A binder to this site on the YopX protein domain-containing protein from Bacillus has to satisfy exposed strand backbone, cover hydrophobic side chains and accommodate the lysines and arginines among them. Burying a charged or polar group without a partner is costly, so nonpolar coverage has to be balanced against hydrogen bonding.

Target sequence: MREIKFRVWSKHTKKMFYEGFYISQNGDLFQNDSLDYKNKDSFEVMQYTGLKDKNGKEIYEGDILECTSELLTNYGTTRTGRFETTYKQVIWLTDSWGYRVLKSKHIVEGAERKGLEVAIKFGVVCGNIYENPELLNGVGDAE

Starting sequence of the 73-residue minibinder: MLEELKKLIVKVLRINFVKDGKASVEYDEDLEVFYVKIGDEEFIVQPQYDKDGEVNALEIMHENGTPLATMVR

Predicted structure:
Amino acid sequence: MREIKFRVWSKHTKKMFYEGFYISQNGDLFQNDSLDYKNKDSFEVMQYTGLKDKNGKEIYEGDILECTSELLTNYGTTRTGRFETTYKQVIWLTDSWGYRVLKSKHIVEGAERKGLEVAIKFGVVCGNIYENPELLNGVGDAE
Amino acid sequence: MLEELKKLIVKVLRINFVKDGKASVEYDEDLEVFYVKIGDEEFIVQPQYDKDGEVNALEIMHENGTPLATMVR
Repeated sequence: MREIKFRVWSKHTKKMFYEGFYISQNGDLFQNDSLDYKNKDSFEVMQYTGLKDKNGKEIYEGDILECTSELLTNYGTTRTGRFETTYKQVIWLTDSWGYRVLKSKHIVEGAERKGLEVAIKFGVVCGNIYENPELLNGVGDAE
Repeated sequence: MLEELKKLIVKVLRINFVKDGKASVEYDEDLEVFYVKIGDEEFIVQPQYDKDGEVNALEIMHENGTPLATMVR
């Protein structure tokens, strides 16, 4: 059976919760054993993808993958020996898990691709868009 | 156009990683990746596109999940 779980980001307290929240069958959000109703507008609910990165870290919606590889230039005829890093946000695309390029020197930022289960082999979880908003400001970071 | 991209992928892999061996290339539309075998070596390649829809990068890894390289123009 596929594992079903989620995490919750509180917009007010700026805290990520991996436990202590409950979602009813009609989608209402509750907290604590007393089932205190929570206004969904104050929280972000993120699904577990069912996938783990190469270090075994569980990958959730909104996670950021740090992907580093060697640069080949001139259509692959020049092997530079330099390594460059691309940051990718884990997203749900219409019918599958995929990613959005957040920060890259050579790959178009904002590009969205399917195939997260393959793409996770390129990298490791290094944060998420709520706890690491600085990773969303990649423009001009060539230094 | 797909066949031209397959040829480019094989060329890049032969130049940089494995010169000899029979090549096979299969594209998976659902995962948007190429599975490539050259001789005994297996690779996974994901193309990246510019705003005009032209390939501007190839992200290359070994089938075992080791990231190898990113080819750019």

All structures and effects on binding described here came from computation rather than experiment.

In the starting model, the binder's last strand and tail paired with the backbone of target E70, L72 and Y75, while its helix lay against target G76 and T77. Its central strands faced target Y99, I107, R113, V118 and F122. Each variant was built on and compared with the template, meaning the best design up to that point. Substitutions always refer to the binder.

## Variant 1: positions 35 and 67

Y35E/P67Y left predicted affinity about the same. Binder Y35 had only grazed target V118, and glutamate made no steady contact. In the loop before the last strand, P67 had rested on target F122, whereas tyrosine hydrogen-bonded to target E70 and R79. Binder L68 took up the F122 contact and paired with the target strand. The exchange brought no net gain, and the starting design remained the template.

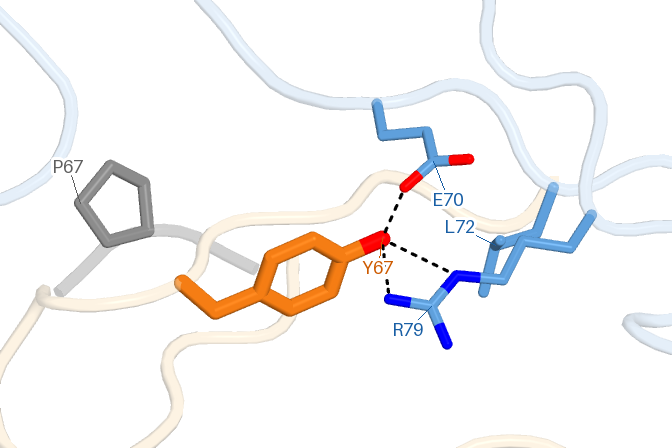
P67Y near target E70, L72 and R79, with the old side chain gray, the new one orange and target residues blue. These views use one predicted model apiece and draw its polar contacts as dashes; a bond that most other predictions lack is treated as absent in the text.

## Variant 2: positions 49 and 57

Y49D/A57M was a poorer predicted binder. On the third strand, aspartate replaced the tyrosine's packing against target R113 with a salt bridge and added backbone bonding to target V108. Methionine on the fourth strand reached target H106 and I107. However, binder E32 lost its packing on target R113 and K114, which may have outweighed the additions.

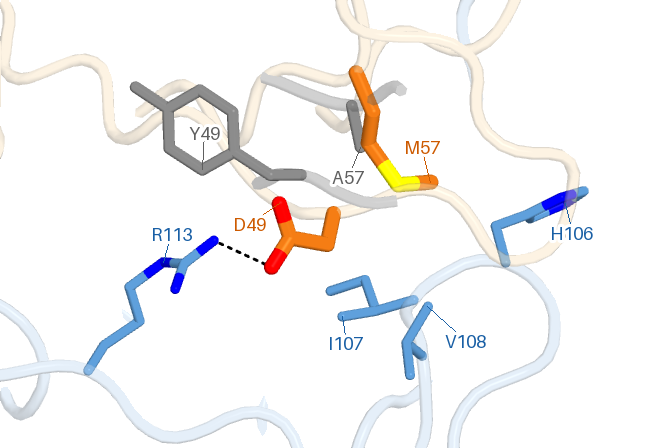
Y49D/A57M with target H106, I107, V108 and R113.

## Variant 3: positions 56 and 73

With N56S/R73E, predicted affinity fell sharply. Position 56, on the fourth strand, was marginal to the interface as either residue. At the C-terminus, glutamate still lay against target Y75 but lacked the arginine's backbone bond to target N74. Binder E32 again lost its packing. These shifts did not clearly account for so large a drop.

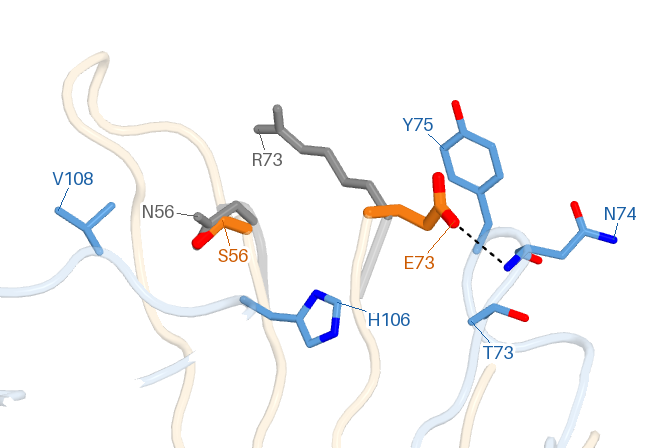
N56S/R73E with target T73, N74, Y75, H106 and V108.

## Variant 4: positions 44, 65 and 73

The predicted effect of I44L/G65A/R73E was negative. Leucine on the third strand contacted target K121 instead of V118, and alanine lost the loop glycine's faint touch on K121. The tail gave up backbone bonds to target N74 and Y75, suggesting looser pairing, although no substitution was tested alone.

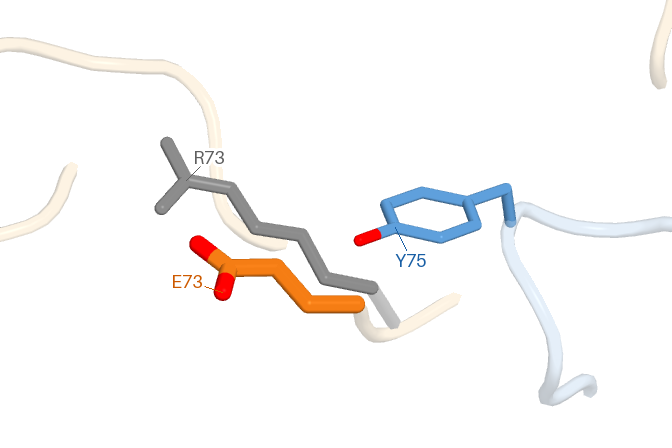
R73E beside target Y75.

## Variant 5: positions 12, 48 and 72

V12I/Q48F/V72K was predicted to weaken binding greatly. Isoleucine in the helix kept the contact with target G76. Phenylalanine covered target Y99, I107 and R113 but could not make the glutamine's hydrogen bonds to Y99 and R113. In the tail, lysine lost the valine's packing on target L71, T73 and H106 and its backbone bond to target Y75. Trading a polar residue for a nonpolar one at 48, or the reverse at 72, could each have been a mismatch.

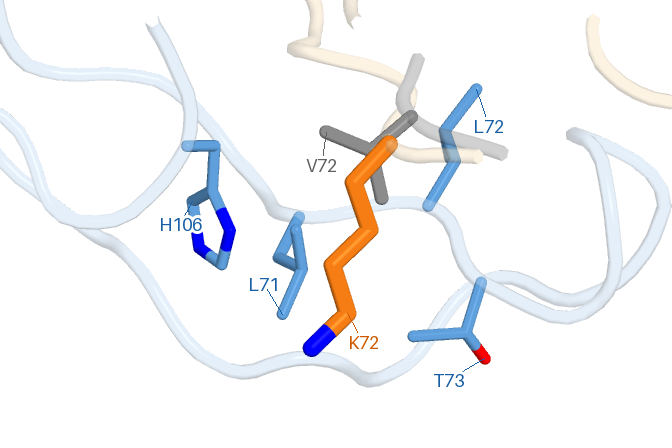
V72K with target L71, L72, T73 and H106.

## Variant 6: positions 59 and 73

Predicted affinity was much lower for E59Y/R73M. Binder E59, on the fourth strand, had formed a salt bridge with target K88. Tyrosine packed on target T86, K88, V101 and F122 but offered the lysine no countercharge, a plausible cost. Methionine at the terminus also nearly lost touch with target Y75.

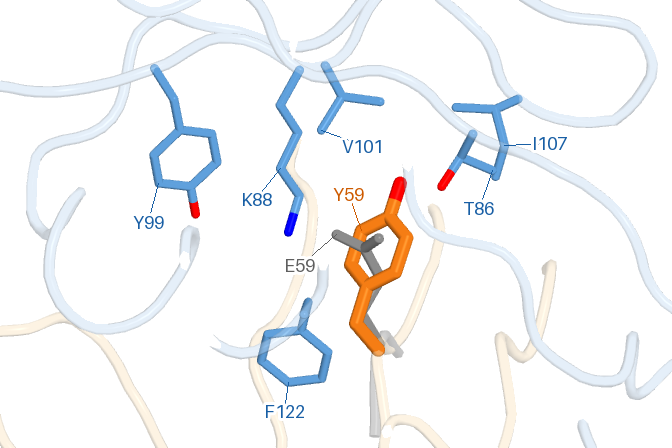
E59Y with target T86, K88, Y99, V101, I107 and F122.

## Variant 7: positions 15, 63 and 69

I15V/E63H/A69V lowered predicted affinity. Valine at 15 still touched target T77, while histidine lost the loop's faint contact with target K121. On the last strand, V69 took up backbone bonds to target E70 and L72, previously made by binder T70. Binder N16 lost its contacts with target L72 and R79. The strand appeared to have slid along its partner, perhaps at the helix's expense.

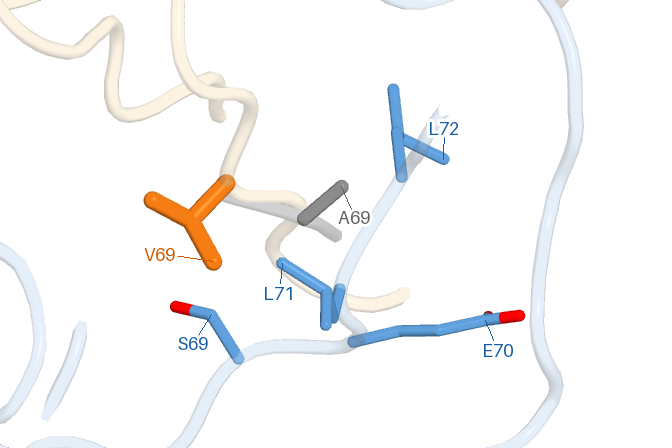
A69V with target S69, E70, L71 and L72.

## Variant 8: positions 46, 48 and 71

Q46E/Q48H/M71V was a better predicted binder. Glutamate on the third strand kept the hydrogen bond to target Y99, added a salt bridge to target R113 and reached target F122. Nearby, histidine retained packing on target I107 and a hydrogen bond to R113. Valine on the last strand still covered target L72 and Y75, though not G76, and binder D30 gained a salt bridge to target K114.

Better charge pairing around R113 was a likely contributor, but the substitutions were not separated. All three were carried forward in the new template.

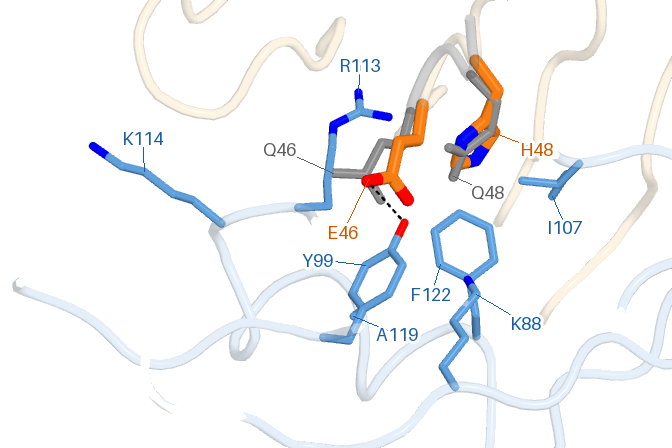
Q46E/Q48H with target K88, Y99, I107, R113, K114, A119 and F122.

## Variant 9: positions 60, 67 and 69

I60W/P67L/A69L was predicted to weaken binding. Tryptophan, like isoleucine, hardly reached target F122. Leucines at 67 and 69 formed backbone bonds to the target strand, while binder N16 lost target L72 and R79, and binder H48 lost its bond to target R113. As in variant 7, a larger residue at 69 accompanied altered strand pairing and weaker helix contact.

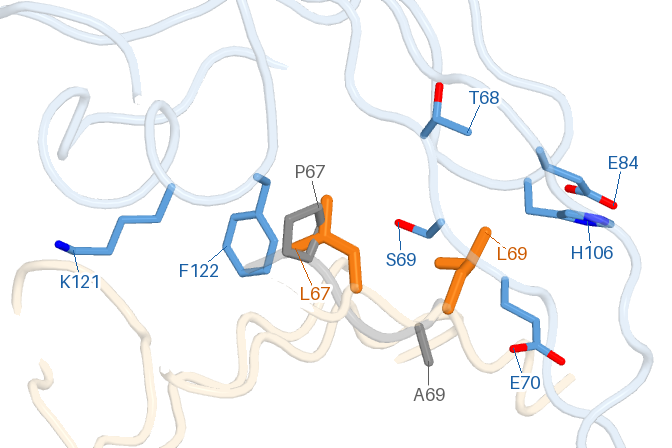
P67L/A69L with target T68, S69, E70, E84, H106, K121 and F122.

## Variant 10: positions 48, 60 and 65

Predicted affinity dropped steeply with H48I/I60L/G65D. Isoleucine kept the packing on target I107 but could not hydrogen-bond to target R113, and L60 remained peripheral. Aspartate at 65 gained a salt bridge to target K121, while that between binder D30 and target K114 disappeared. Together with Q48F, this suggested that position 48 needed a polar group.

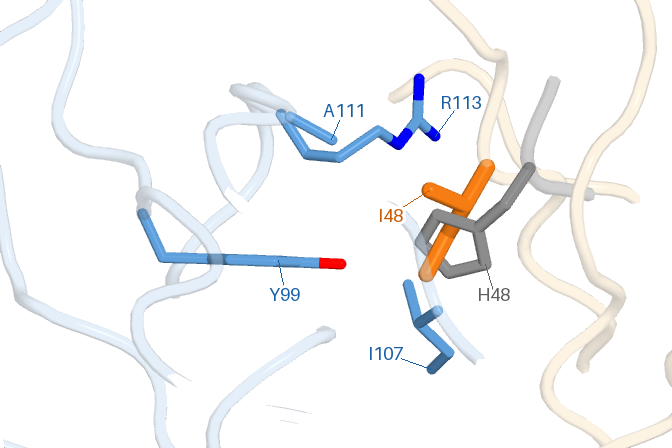
H48I with target Y99, I107, A111 and R113.

## Variant 11: positions 48, 65 and 71

H48V/G65A/V71M was a far poorer predicted binder. Valine touched target I107 without bonding to target R113, and alanine made no steady contact. Restoring methionine recovered the contact with target G76. Every nonpolar replacement at 48 had now accompanied a large decline, though always alongside other substitutions.

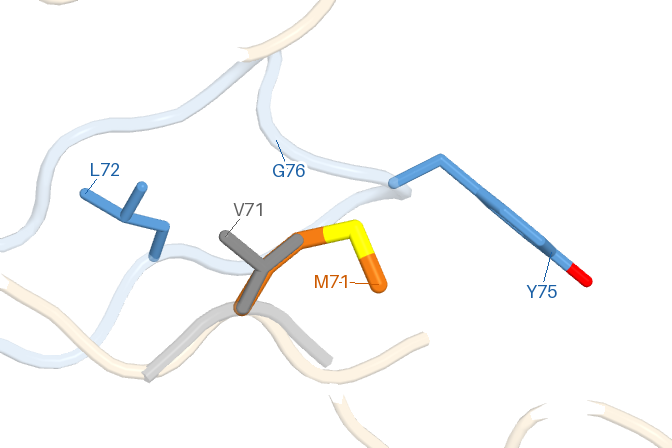
V71M with target L72, Y75 and G76.

## Variant 12: positions 63 and 72

For E63Q/V72F, the predicted effect was negative. In the template, the backbone of binder E63 bonded to target K121, and glutamine did not maintain this. Phenylalanine kept contact with target L71 and H106 but lost T73 and the backbone bonds to L72 and Y75. The ring may have been too bulky to let the tail lie close.

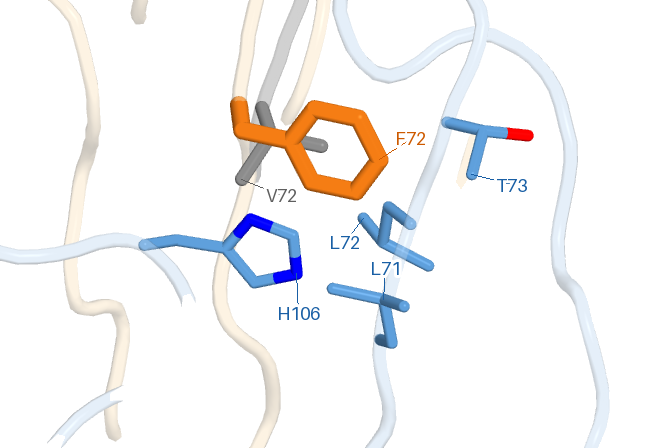
V72F with target L71, L72, T73 and H106.

## Variant 13: positions 31, 46 and 72

L31V/E46M/V72Y reduced predicted affinity by a large margin. Valine brought its loop against target G115, E117 and V118. Methionine packed on target Y99, A119 and F122 but gave up the hydrogen bond to Y99 and the salt bridge to target R113. Tyrosine kept the tail's backbone bonds yet lost packing on target L71 and T73. The missing carboxylate was a likely cost, though not an isolated one.

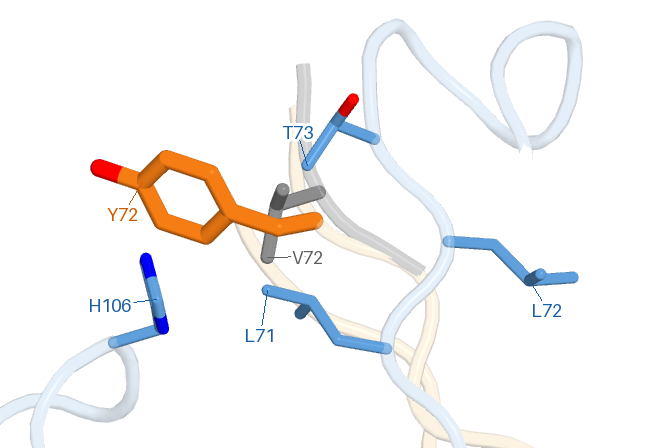
V72Y with target L71, L72, T73 and H106.

## Variant 14: positions 31 and 46

Predicted affinity was lower with L31G/E46D. Glycine, like leucine, only brushed the target. Aspartate preserved the bonds to target Y99 and R113 but no longer packed against either, and binder D30 lost its salt bridge. The milder decline than in variant 13 was consistent with both charge and length mattering at 46, although glycine may also have loosened the loop.

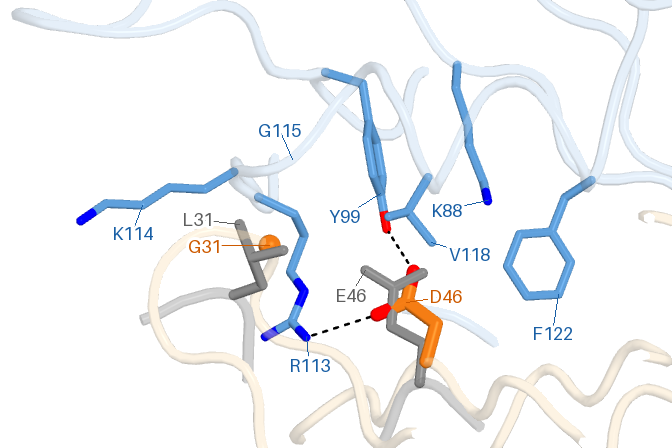
L31G/E46D with target K88, Y99, R113, K114, G115, V118 and F122.

## Variant 15: positions 68 and 73

L68F/R73Y was a poorer predicted binder. On the last strand, phenylalanine gained a backbone bond to target E70 but no side-chain packing. Tyrosine lay on target Y75 as arginine had. Binder T70 lost its backbone bond to target S69, and binder V71 and V72 lost their contacts with Y75, so the added bulk may have disturbed the paired segment.

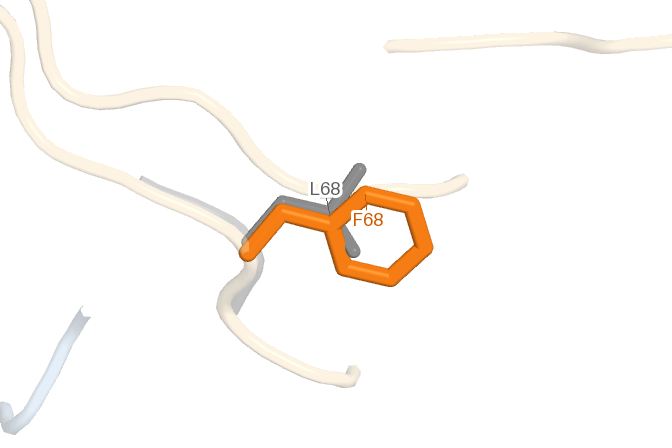
Close-up of L68F, with no target residue near enough to be drawn.

## Variant 16: positions 63 and 72

Predicted affinity fell with E63F/V72T. Phenylalanine lost the loop's backbone bond to target K121. Threonine, similar in shape to valine but more polar, retained the tail's backbone pairing and its contacts with target L71 and H106. Like every other replacement at 72, however, it lost packing on target T73. Either loss could have contributed.

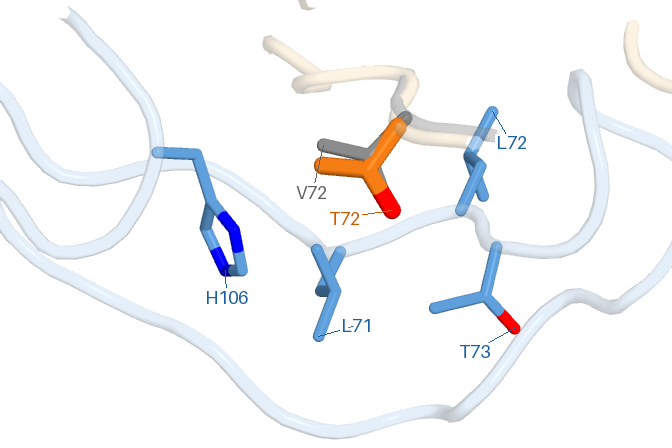
V72T with target L71, L72, T73 and H106.

## Variant 17: positions 31 and 61

Predicted affinity rose with L31N/M61T. Asparagine settled against target G115 and V118, which leucine had only grazed. On the fourth strand, threonine gave up the methionine's contact with V118, kept target K121 and F122, and added a hydrogen bond to the K121 backbone. Binder I44 now covered V118 and F122, although the D30 salt bridge was lost. The smaller polar residues may have allowed a closer fit on this target helix, and both were kept.

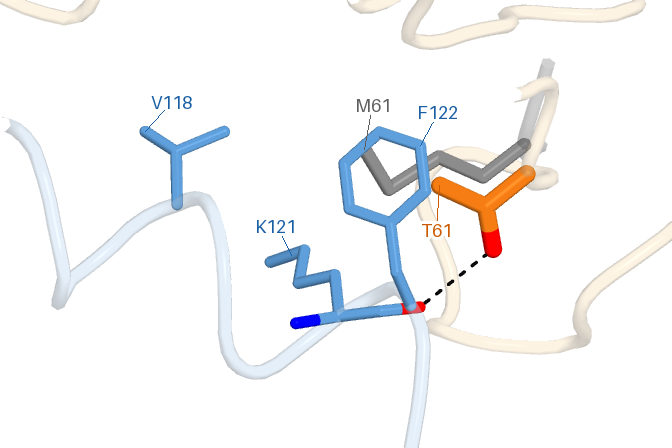
M61T with target V118, K121 and F122.

## The final design

Variant 17 was the best overall, combining L31N/Q46E/Q48H/M61T/M71V. It was a far better predicted binder than the starting design, and its interface was modelled with confidence.

Final sequence: MLEELKKLIVKVLRINFVKDGKASVEYDEDNEVFYVKIGDEEFIVEPHYDKDGEVNALEITHENGTPLATVVR

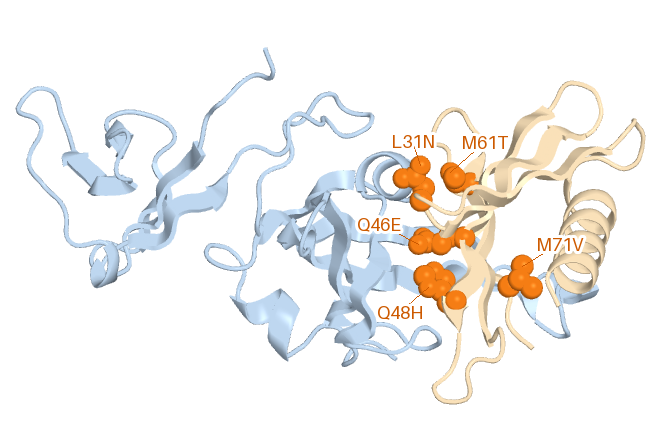
The final complex, with the target pale blue, the binder pale orange and side chains that differ from the start as orange spheres.

## What the predictions favored

The predictions favored polar partners for the target's basic residues: a glutamate at binder position 46 reaching target Y99 and R113, a hydrogen-bonding histidine or glutamine at 48, and binder E32 and E59 paired with target R113 and K88. Against the target helix carrying V118, K121 and F122, they favored hydrophobic I44 with compact, polar N31 and T61, and the loop retaining E63 and G65.

Along the target's exposed strand, the preferred binder residues were small: A69, T70 with its backbone pairing, V71 over target L72 and Y75, and V72 against target L71, T73 and H106. Binder N16 tied the helix to this region, and no variant replacing the terminal R73 improved on its template.

The predictions argued against nonpolar side chains at 46 and 48, loss of the acid at 59, enlargement at 69, and bulky or polar residues at 72. A new salt bridge or broader packing did not reliably help when existing contacts were displaced. Because every variant combined substitutions, these preferences for individual positions remained inferences.